# Exploring a nanobody interface with a putative pre-16S rRNA nuclease

The target was a putative pre-16S rRNA nuclease from a candidate division Zixibacteria bacterium, and the sequence used may represent one domain of it.

Target sequence: MLTVLMLHMANGLRIYLRMRIMAIDFGTKKIGLAFTDPTLSFVSRTLTLRVKSEKEAAQKAVEFVSSEDVHKIILGYPLNDDGTKSEMTHRVEDFRKRLEQLVDIEIEYSDERYTSEEAEKYLHQMGKSIKGNKNRIDAISAALILNDYLGEQRR

Starting nanobody (VHH): EVQLVESGGGLVQPGGSLRLSCAASGSISRIFRQAWYRQAPGKGRELVAGIFSDGSTRYADSVKGRFTISRDNAKNTLYLQMNSLRPEDTAVYYCAFRLLGPGGLHLNYYWGQGTLVTVSS

Co-folded model of the target and the binder:
Amino acid sequence: MLTVLMLHMANGLRIYLRMRIMAIDFGTKKIGLAFTDPTLSFVSRTLTLRVKSEKEAAQKAVEFVSSEDVHKIILGYPLNDDGTKSEMTHRVEDFRKRLEQLVDIEIEYSDERYTSEEAEKYLHQMGKSIKGNKNRIDAISAALILNDYLGEQRR
Amino acid sequence: EVQLVESGGGLVQPGGSLRLSCAASGSISRIFRQAWYRQAPGKGRELVAGIFSDGSTRYADSVKGRFTISRDNAKNTLYLQMNSLRPEDTAVYYCAFRLLGPGGLHLNYYWGQGTLVTVSS
Repeated sequence: MLTVLMLHMANGLRIYLRMRIMAIDFGTKKIGLAFTDPTLSFVSRTLTLRVKSEKEAAQKAVEFVSSEDVHKIILGYPLNDDGTKSEMTHRVEDFRKRLEQLVDIEIEYSDERYTSEEAEKYLHQMGKSIKGNKNRIDAISAALILNDYLGEQRR
Repeated sequence: EVQLVESGGGLVQPGGSLRLSCAASGSISRIFRQAWYRQAPGKGRELVAGIFSDGSTRYADSVKGRFTISRDNAKNTLYLQMNSLRPEDTAVYYCAFRLLGPGGLHLNYYWGQGTLVTVSS
């Protein structure tokens, strides 16, 4: 029979094990998602979602926050190469505001100026055509965003 | 399993040059990307330059024309030639290697301990 103290310890242990991080490569028609494993060691899952609006994108992303026990979001921040804001940068900022209205978890930007090109090079190195794998680009981009974050944390 | 060690940092006057090296040791699998990052005091990290497995390169706009990334894959060494240095280039410089794992999106990312570059008159 567990005591009240044993139950509090077990609950505290569950809280520490509920620690996934999700990266988002936001787009107006599709979003790429990537998730860590529970130990925050590697990218364990990726997917692409089709969306009709920023509102729908936020709603779908939040469903994964709950279902995957996400405690932090890394959101791609698509600056122009010279570091200035683009129209997509402003859309990402609006998307962040929608997320903040729906969840109370940390959201951190990650520079993604080169992420789409890197995702294409990844496909080429794996011997895959870009034309037949366009949905994978968004998911790979999200994985690279998340992989960059994980590498920085291990520093 | 993979260790990266940067060297070549130091104190230099504005307009000067430095060459950074990053020696990699351990079990080096397929390299996907090699990069230099920097972090100035009180600021976040910044990509400085990257080189991909196909030899293509990318540079931050702030360093284009002044910095050159290169590598010697036989020695598992990455270089950054920094010319026309400016005070705003003062930072700790880190190398990072992203290696391909045995399949899928299992990417191994390794990061060095850093080398300090100070540009001051």

The site lay mainly on two helical stretches of the target, one carrying Glu117, Glu118, Lys121, Tyr122 and Gln125, the other Leu144, Asn147, Asp148 and Glu152. Loop residues, including Phe42, Arg113, Tyr114 and Arg155, extended it.

All structures and binding effects here were predicted by computation, and none was measured. Each variant was made from the best design so far, called the parent, and compared with it. Residues were numbered sequentially along each chain, without an antibody numbering scheme.

## 1. F52R and Y59A

The variant combining F52R and Y59A, both in CDR2, ranked far lower than the starting design. Binder Phe52 had rested against target Glu118 and Lys121, while binder Tyr59 only grazed target Tyr114. The variant could not be placed reliably on the target. Putting a positive arginine beside Lys121 was a plausible cause, but removing Tyr59 could also have unsettled the nanobody.

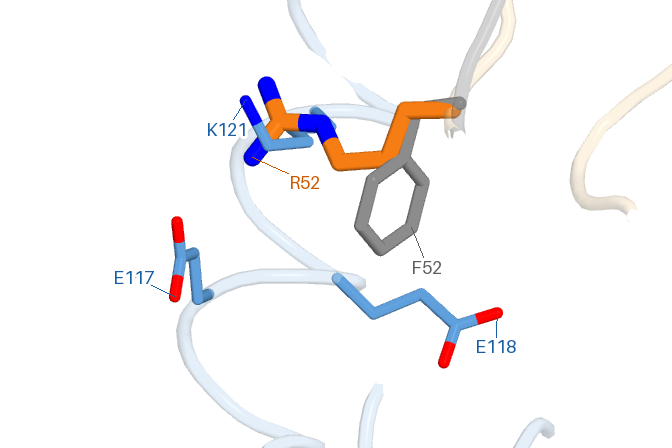
F52R near target Glu117, Glu118 and Lys121, with the variant laid onto the parent's pose, the old side chain gray, the new one orange and target residues blue. Only one of the repeated predictions is pictured each time, with dashes for its possible hydrogen bonds; only those that persist from model to model count as bonds in the text.

## 2. R58Q

With R58Q in CDR2, computed binding went up. Binder Arg58 had lain against target Tyr114 and formed a salt bridge with target Glu117. Glutamine held Glu117 through a hydrogen bond instead, and a new salt bridge appeared between binder Glu46, in the framework, and target Arg113. The shorter, neutral side chain may have let the framework settle more favorably, making up for the lost charge pair. This variant became the parent.

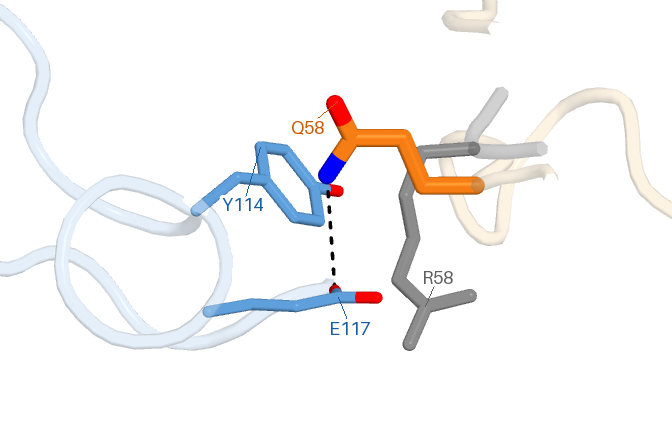
R58Q with target Tyr114 and Glu117.

## 3. S53G

S53G in CDR2 left the ranking about the same. Binder Ser53 had hydrogen-bonded to target Gln125, which glycine only brushed, and the salt bridge from binder Asp54 to target Lys121 also disappeared. Polar contacts compete with water, which may explain why losing these cost so little. The parent was kept.

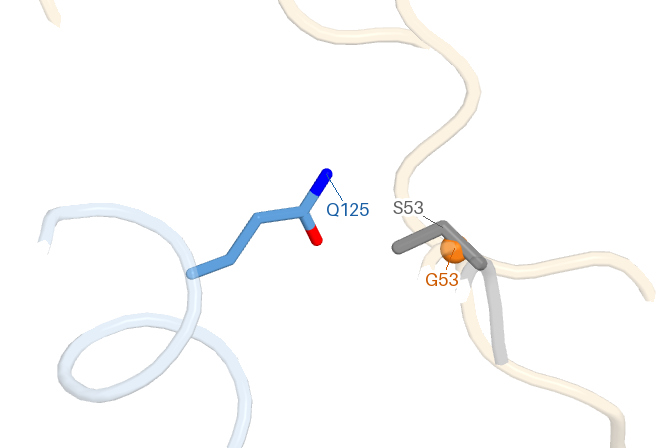
S53G beside target Gln125.

## 4. H106Y

The CDR3 change H106Y came out behind in the prediction. Both histidine and tyrosine sat against target Phe42, so the contacts did not explain the drop. The larger ring may have fitted this spot less comfortably, and the binder kept His106.

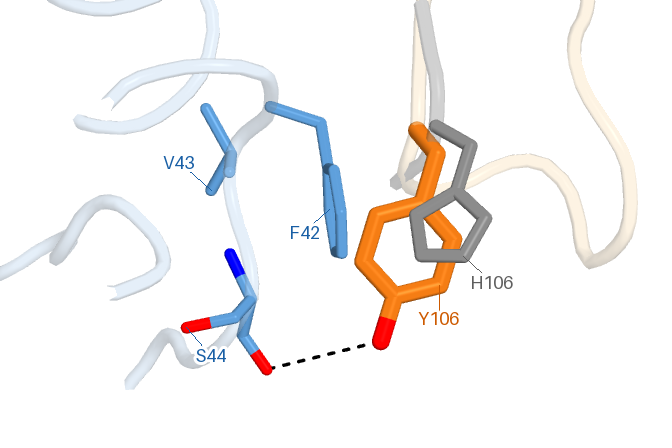
H106Y with target Phe42, Val43 and Ser44.

## 5. D54Y

The variant carrying D54Y in CDR2 was predicted to bind far more weakly. Binder Asp54 had formed a salt bridge with target Lys121, and with tyrosine no dependable binding arrangement emerged. Variant 3 had lost the same bridge without penalty, so the bulk of the ring, or an effect on the loop's shape, probably mattered beyond the missing charge pair.

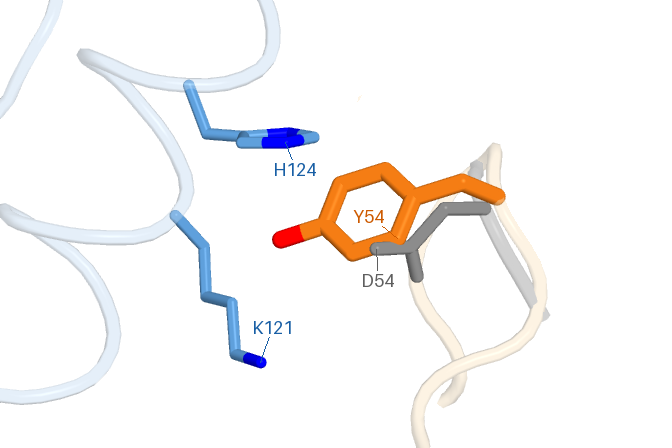
D54Y near target Lys121 and His124.

## 6. R33G and Y109N

Together, R33G in CDR1 and Y109N in CDR3 sent computed binding sharply down. Binder Arg33 had lain against target Glu118 and paired with its charge, while binder Tyr109 covered target Asn147, Asp148 and Gly151. The variant's position was too uncertain to read new contacts. Removing a positive side chain from an acidic patch was a reasonable suspect, although neither change was tested alone.

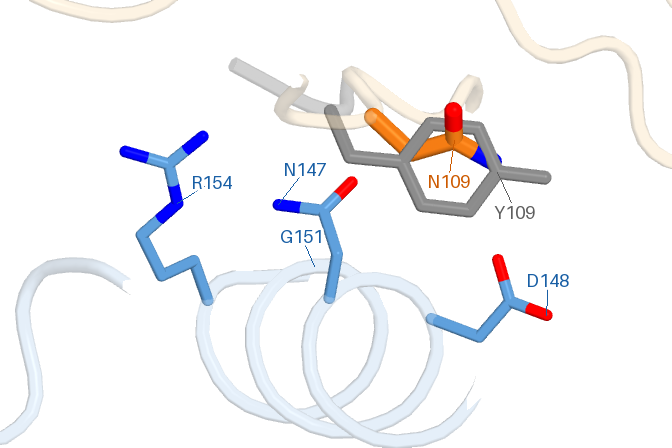
Y109N, with the variant laid onto the parent's pose, near target Asn147, Asp148, Gly151 and Arg154.

## 7. L105S

L105S in CDR3 ranked lower than the parent. Binder Leu105 had nestled against target Thr46, Tyr122 and Ala143, whereas serine scarcely reached Tyr122. A small polar side chain probably could not replace the nonpolar surface that leucine buried there, and the change was dropped.

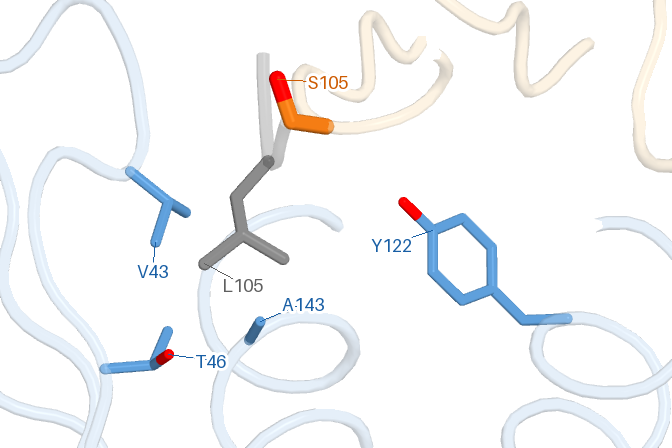
L105S with target Val43, Thr46, Tyr122 and Ala143.

## 8. F32Y and L100K

Pairing F32Y in CDR1 with L100K in CDR3 put the variant far behind in the prediction. Binder Phe32 had contacted target Glu118, Lys121, Tyr122 and Gln125, and binder Leu100 had also leaned on Tyr122. No convincing complex was modelled for the variant. Both changes added polarity around the same target ring, so either or both could have disrupted the packing.

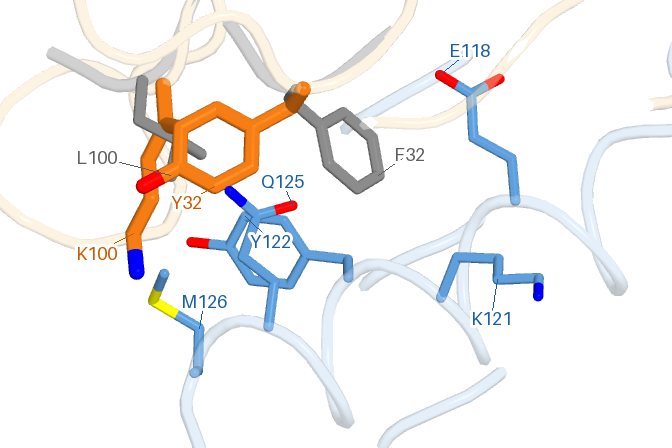
F32Y and L100K, with the variant laid onto the parent's pose, near target Glu118, Lys121, Tyr122, Gln125 and Met126.

## 9. L99G and Y109Q

With L99G and Y109Q in CDR3, the nanobody was predicted to bind more tightly. Binder position 99 had no lasting target contact before or after. Binder Tyr109 had rested on target Asn147, Asp148 and Gly151. Gln109 stayed against the first two, adding a hydrogen bond to Asp148 and another from its own backbone to Asn147.

Elsewhere, binder Trp111 gained packing against Asp148 and a hydrogen bond to that residue's backbone, and binder Ala60 met target Tyr114, although binder Leu105 left target Tyr122. Glutamine's amide plausibly suited this polar patch, but glycine may also have helped the loop adjust, so the credit could not be divided. Both changes joined R58Q in the parent.

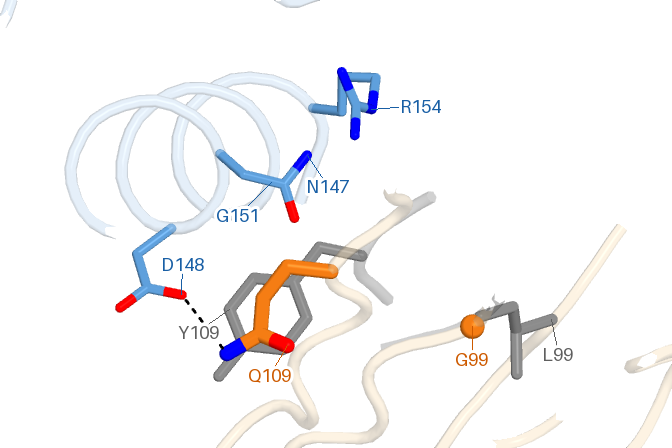
Y109Q and L99G with target Asn147, Asp148, Gly151 and Arg154.

## 10. S53G

Made in the new parent, S53G came out roughly level. The hydrogen bond from binder Ser53 to target Gln125 vanished, and glycine made no persistent contact. Similar results in two backgrounds suggested that this bond contributed little. Serine stayed.

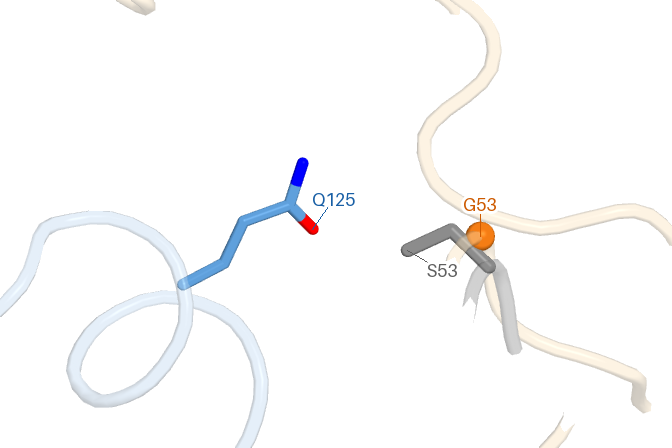
S53G next to target Gln125.

## 11. G103S

Computed binding was essentially unchanged by G103S in CDR3. Neither glycine nor serine engaged the target consistently, and the loop apparently had room for a small side chain. The change was not carried forward.

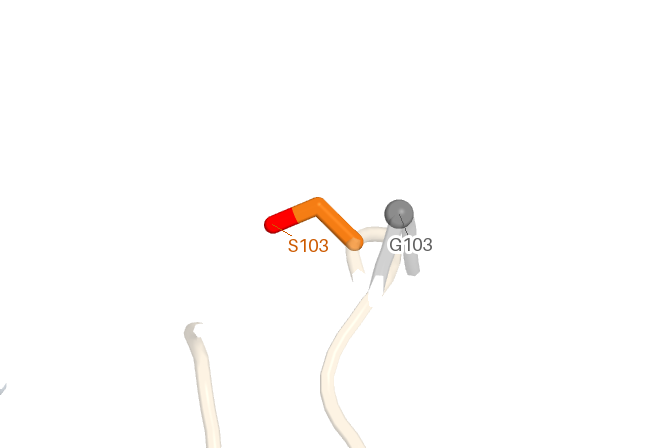
G103S, with no target residue close enough to be drawn.

## 12. F32Y

On its own, F32Y ranked lower. Binder Tyr32 still lay against target Tyr122 and Gln125, but it traded phenylalanine's packing against target Glu118 and Lys121 for a hydrogen bond to Glu118. Binder Leu105 regained target Thr46 and Tyr122. Meanwhile, the binder lost its Arg45 salt bridge to target Glu152, its Gln58 packing against target Glu117 and its Gln109 backbone hydrogen bond to target Asn147.

Accommodating the hydroxyl seemed to shift the wider interface, so a new hydrogen bond came at a net cost. The drop was milder than in variant 8, hinting that L100K had added harm there, though the parents differed.

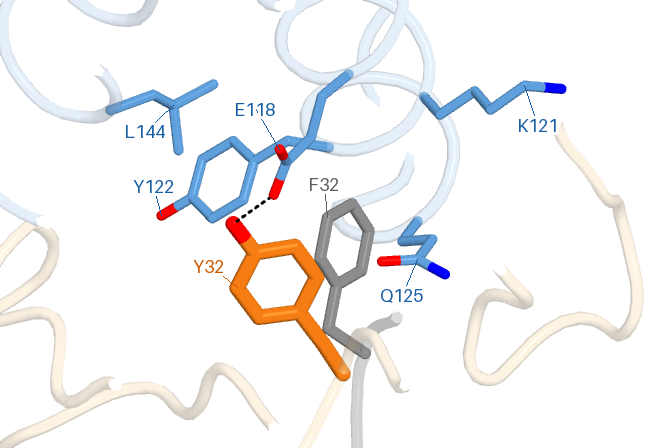
F32Y with target Glu118, Lys121, Tyr122, Gln125 and Leu144.

## 13. R33K

R33K in CDR1 ranked about even with the parent. Lysine preserved both the packing and the salt bridge that binder Arg33 had made with target Glu118. This suggested that a long, positive side chain was sufficient here, whichever group carried the charge. Arginine was retained.

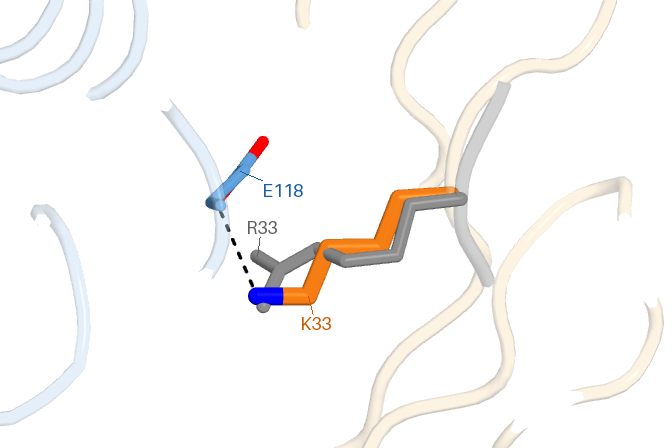
R33K beside target Glu118.

## 14. R98Y

Computed binding fell steeply with R98Y in CDR3. Binder Arg98 had linked both helical stretches of the target, forming salt bridges with Glu118 and Asp148, lying against Leu144 and hydrogen-bonding to Asn147. The tyrosine variant had no trustworthy placement. A rigid, neutral ring was presumably a poor substitute for a flexible cation between two carboxylates.

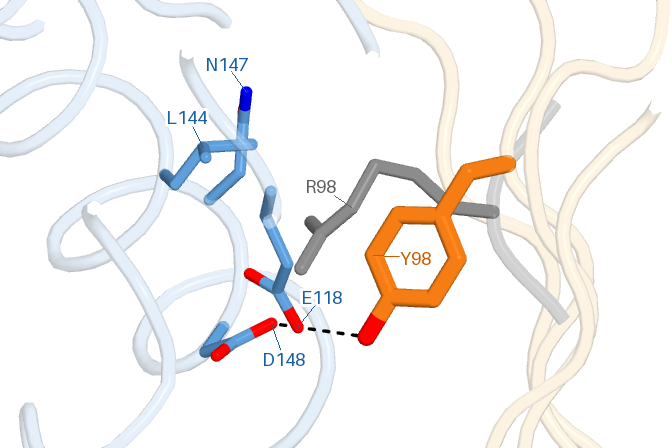
R98Y with target Glu118, Leu144, Asn147 and Asp148.

## 15. G101D

G101D in CDR3 came out ahead in the prediction. Neither glycine nor aspartate held a stable contact with the target, so direct contacts did not explain the gain. Elsewhere, binder Arg30 gained a hydrogen bond to the backbone of target Gln125, while binder Phe32 lost its packing against target Glu118 and Lys121. Aspartate may have acted indirectly, by restricting CDR3 and repositioning CDR1. This variant became the parent.

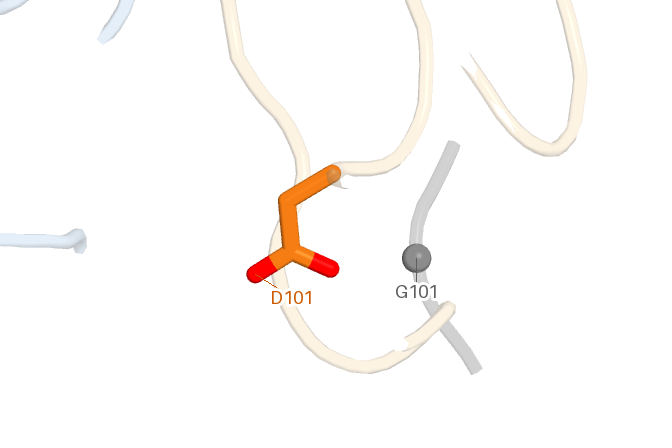
G101D, with the old binder laid onto the new pose and no target residue near enough to be drawn.

## 16. R98T

The R98T variant ranked far lower. Binder Arg98 had still bridged target Glu118 and Asp148 while contacting target Leu144 and Asn147, and with threonine the modelled complex became unreliable. Both a large and a small neutral replacement had now fared badly, pointing to a need for arginine's combination of charge and reach.

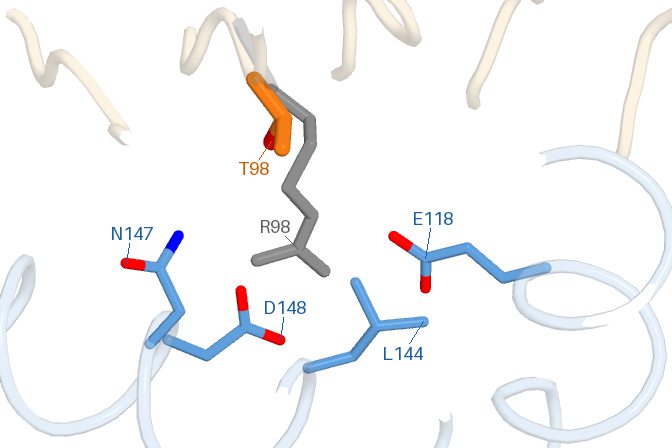
R98T with target Glu118, Leu144, Asn147 and Asp148.

## The final design and what the target wants

The best design was variant 15, carrying R58Q, L99G, G101D and Y109Q. It ranked far higher than the start, and its interface was predicted with confidence.

Final sequence: EVQLVESGGGLVQPGGSLRLSCAASGSISRIFRQAWYRQAPGKGRELVAGIFSDGSTQYADSVKGRFTISRDNAKNTLYLQMNSLRPEDTAVYYCAFRGLDPGGLHLNQYWGQGTLVTVSS

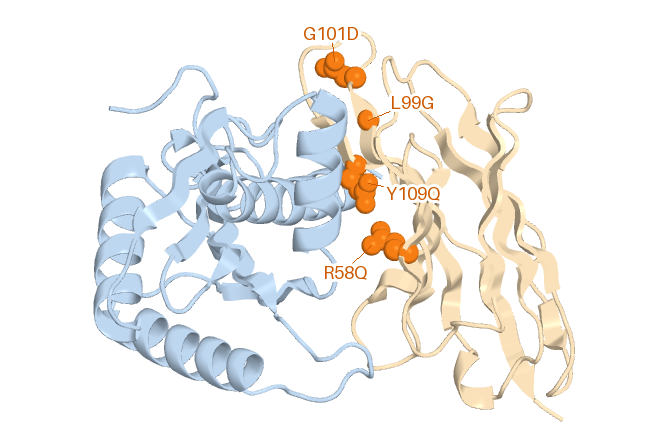
The whole final complex, with the target pale blue, the binder pale orange and the side chains that differ from the start as orange spheres.

The predictions favored positive charge facing the target's acidic center: arginine at binder position 98, between target Glu118 and Asp148, and arginine or lysine at binder position 33, beside Glu118. Not every acid needed a cation, however. Glutamine was preferred to arginine at binder position 58, facing target Glu117, and binder Gln109, introduced together with Gly99, suited target Asn147 and Asp148.

Around this center, the predictions favored keeping binder Phe32 against target Tyr122 and Gln125, binder His106 against target Phe42, and binder Asp54 near target Lys121. Leucine was preferred to serine at binder position 105, although its contacts did not persist in the final interface. Support for binder Phe52 and Leu100 was less direct, because each was changed only as part of a pair. Away from the contact surface, aspartate was favored over glycine at binder position 101, while S53G and G103S made little difference.

The predictions argued against neutral replacements for binder Arg98 and against tyrosine at binder positions 32, 54 and 106, where added bulk or an extra hydroxyl appeared to cost more than it offered.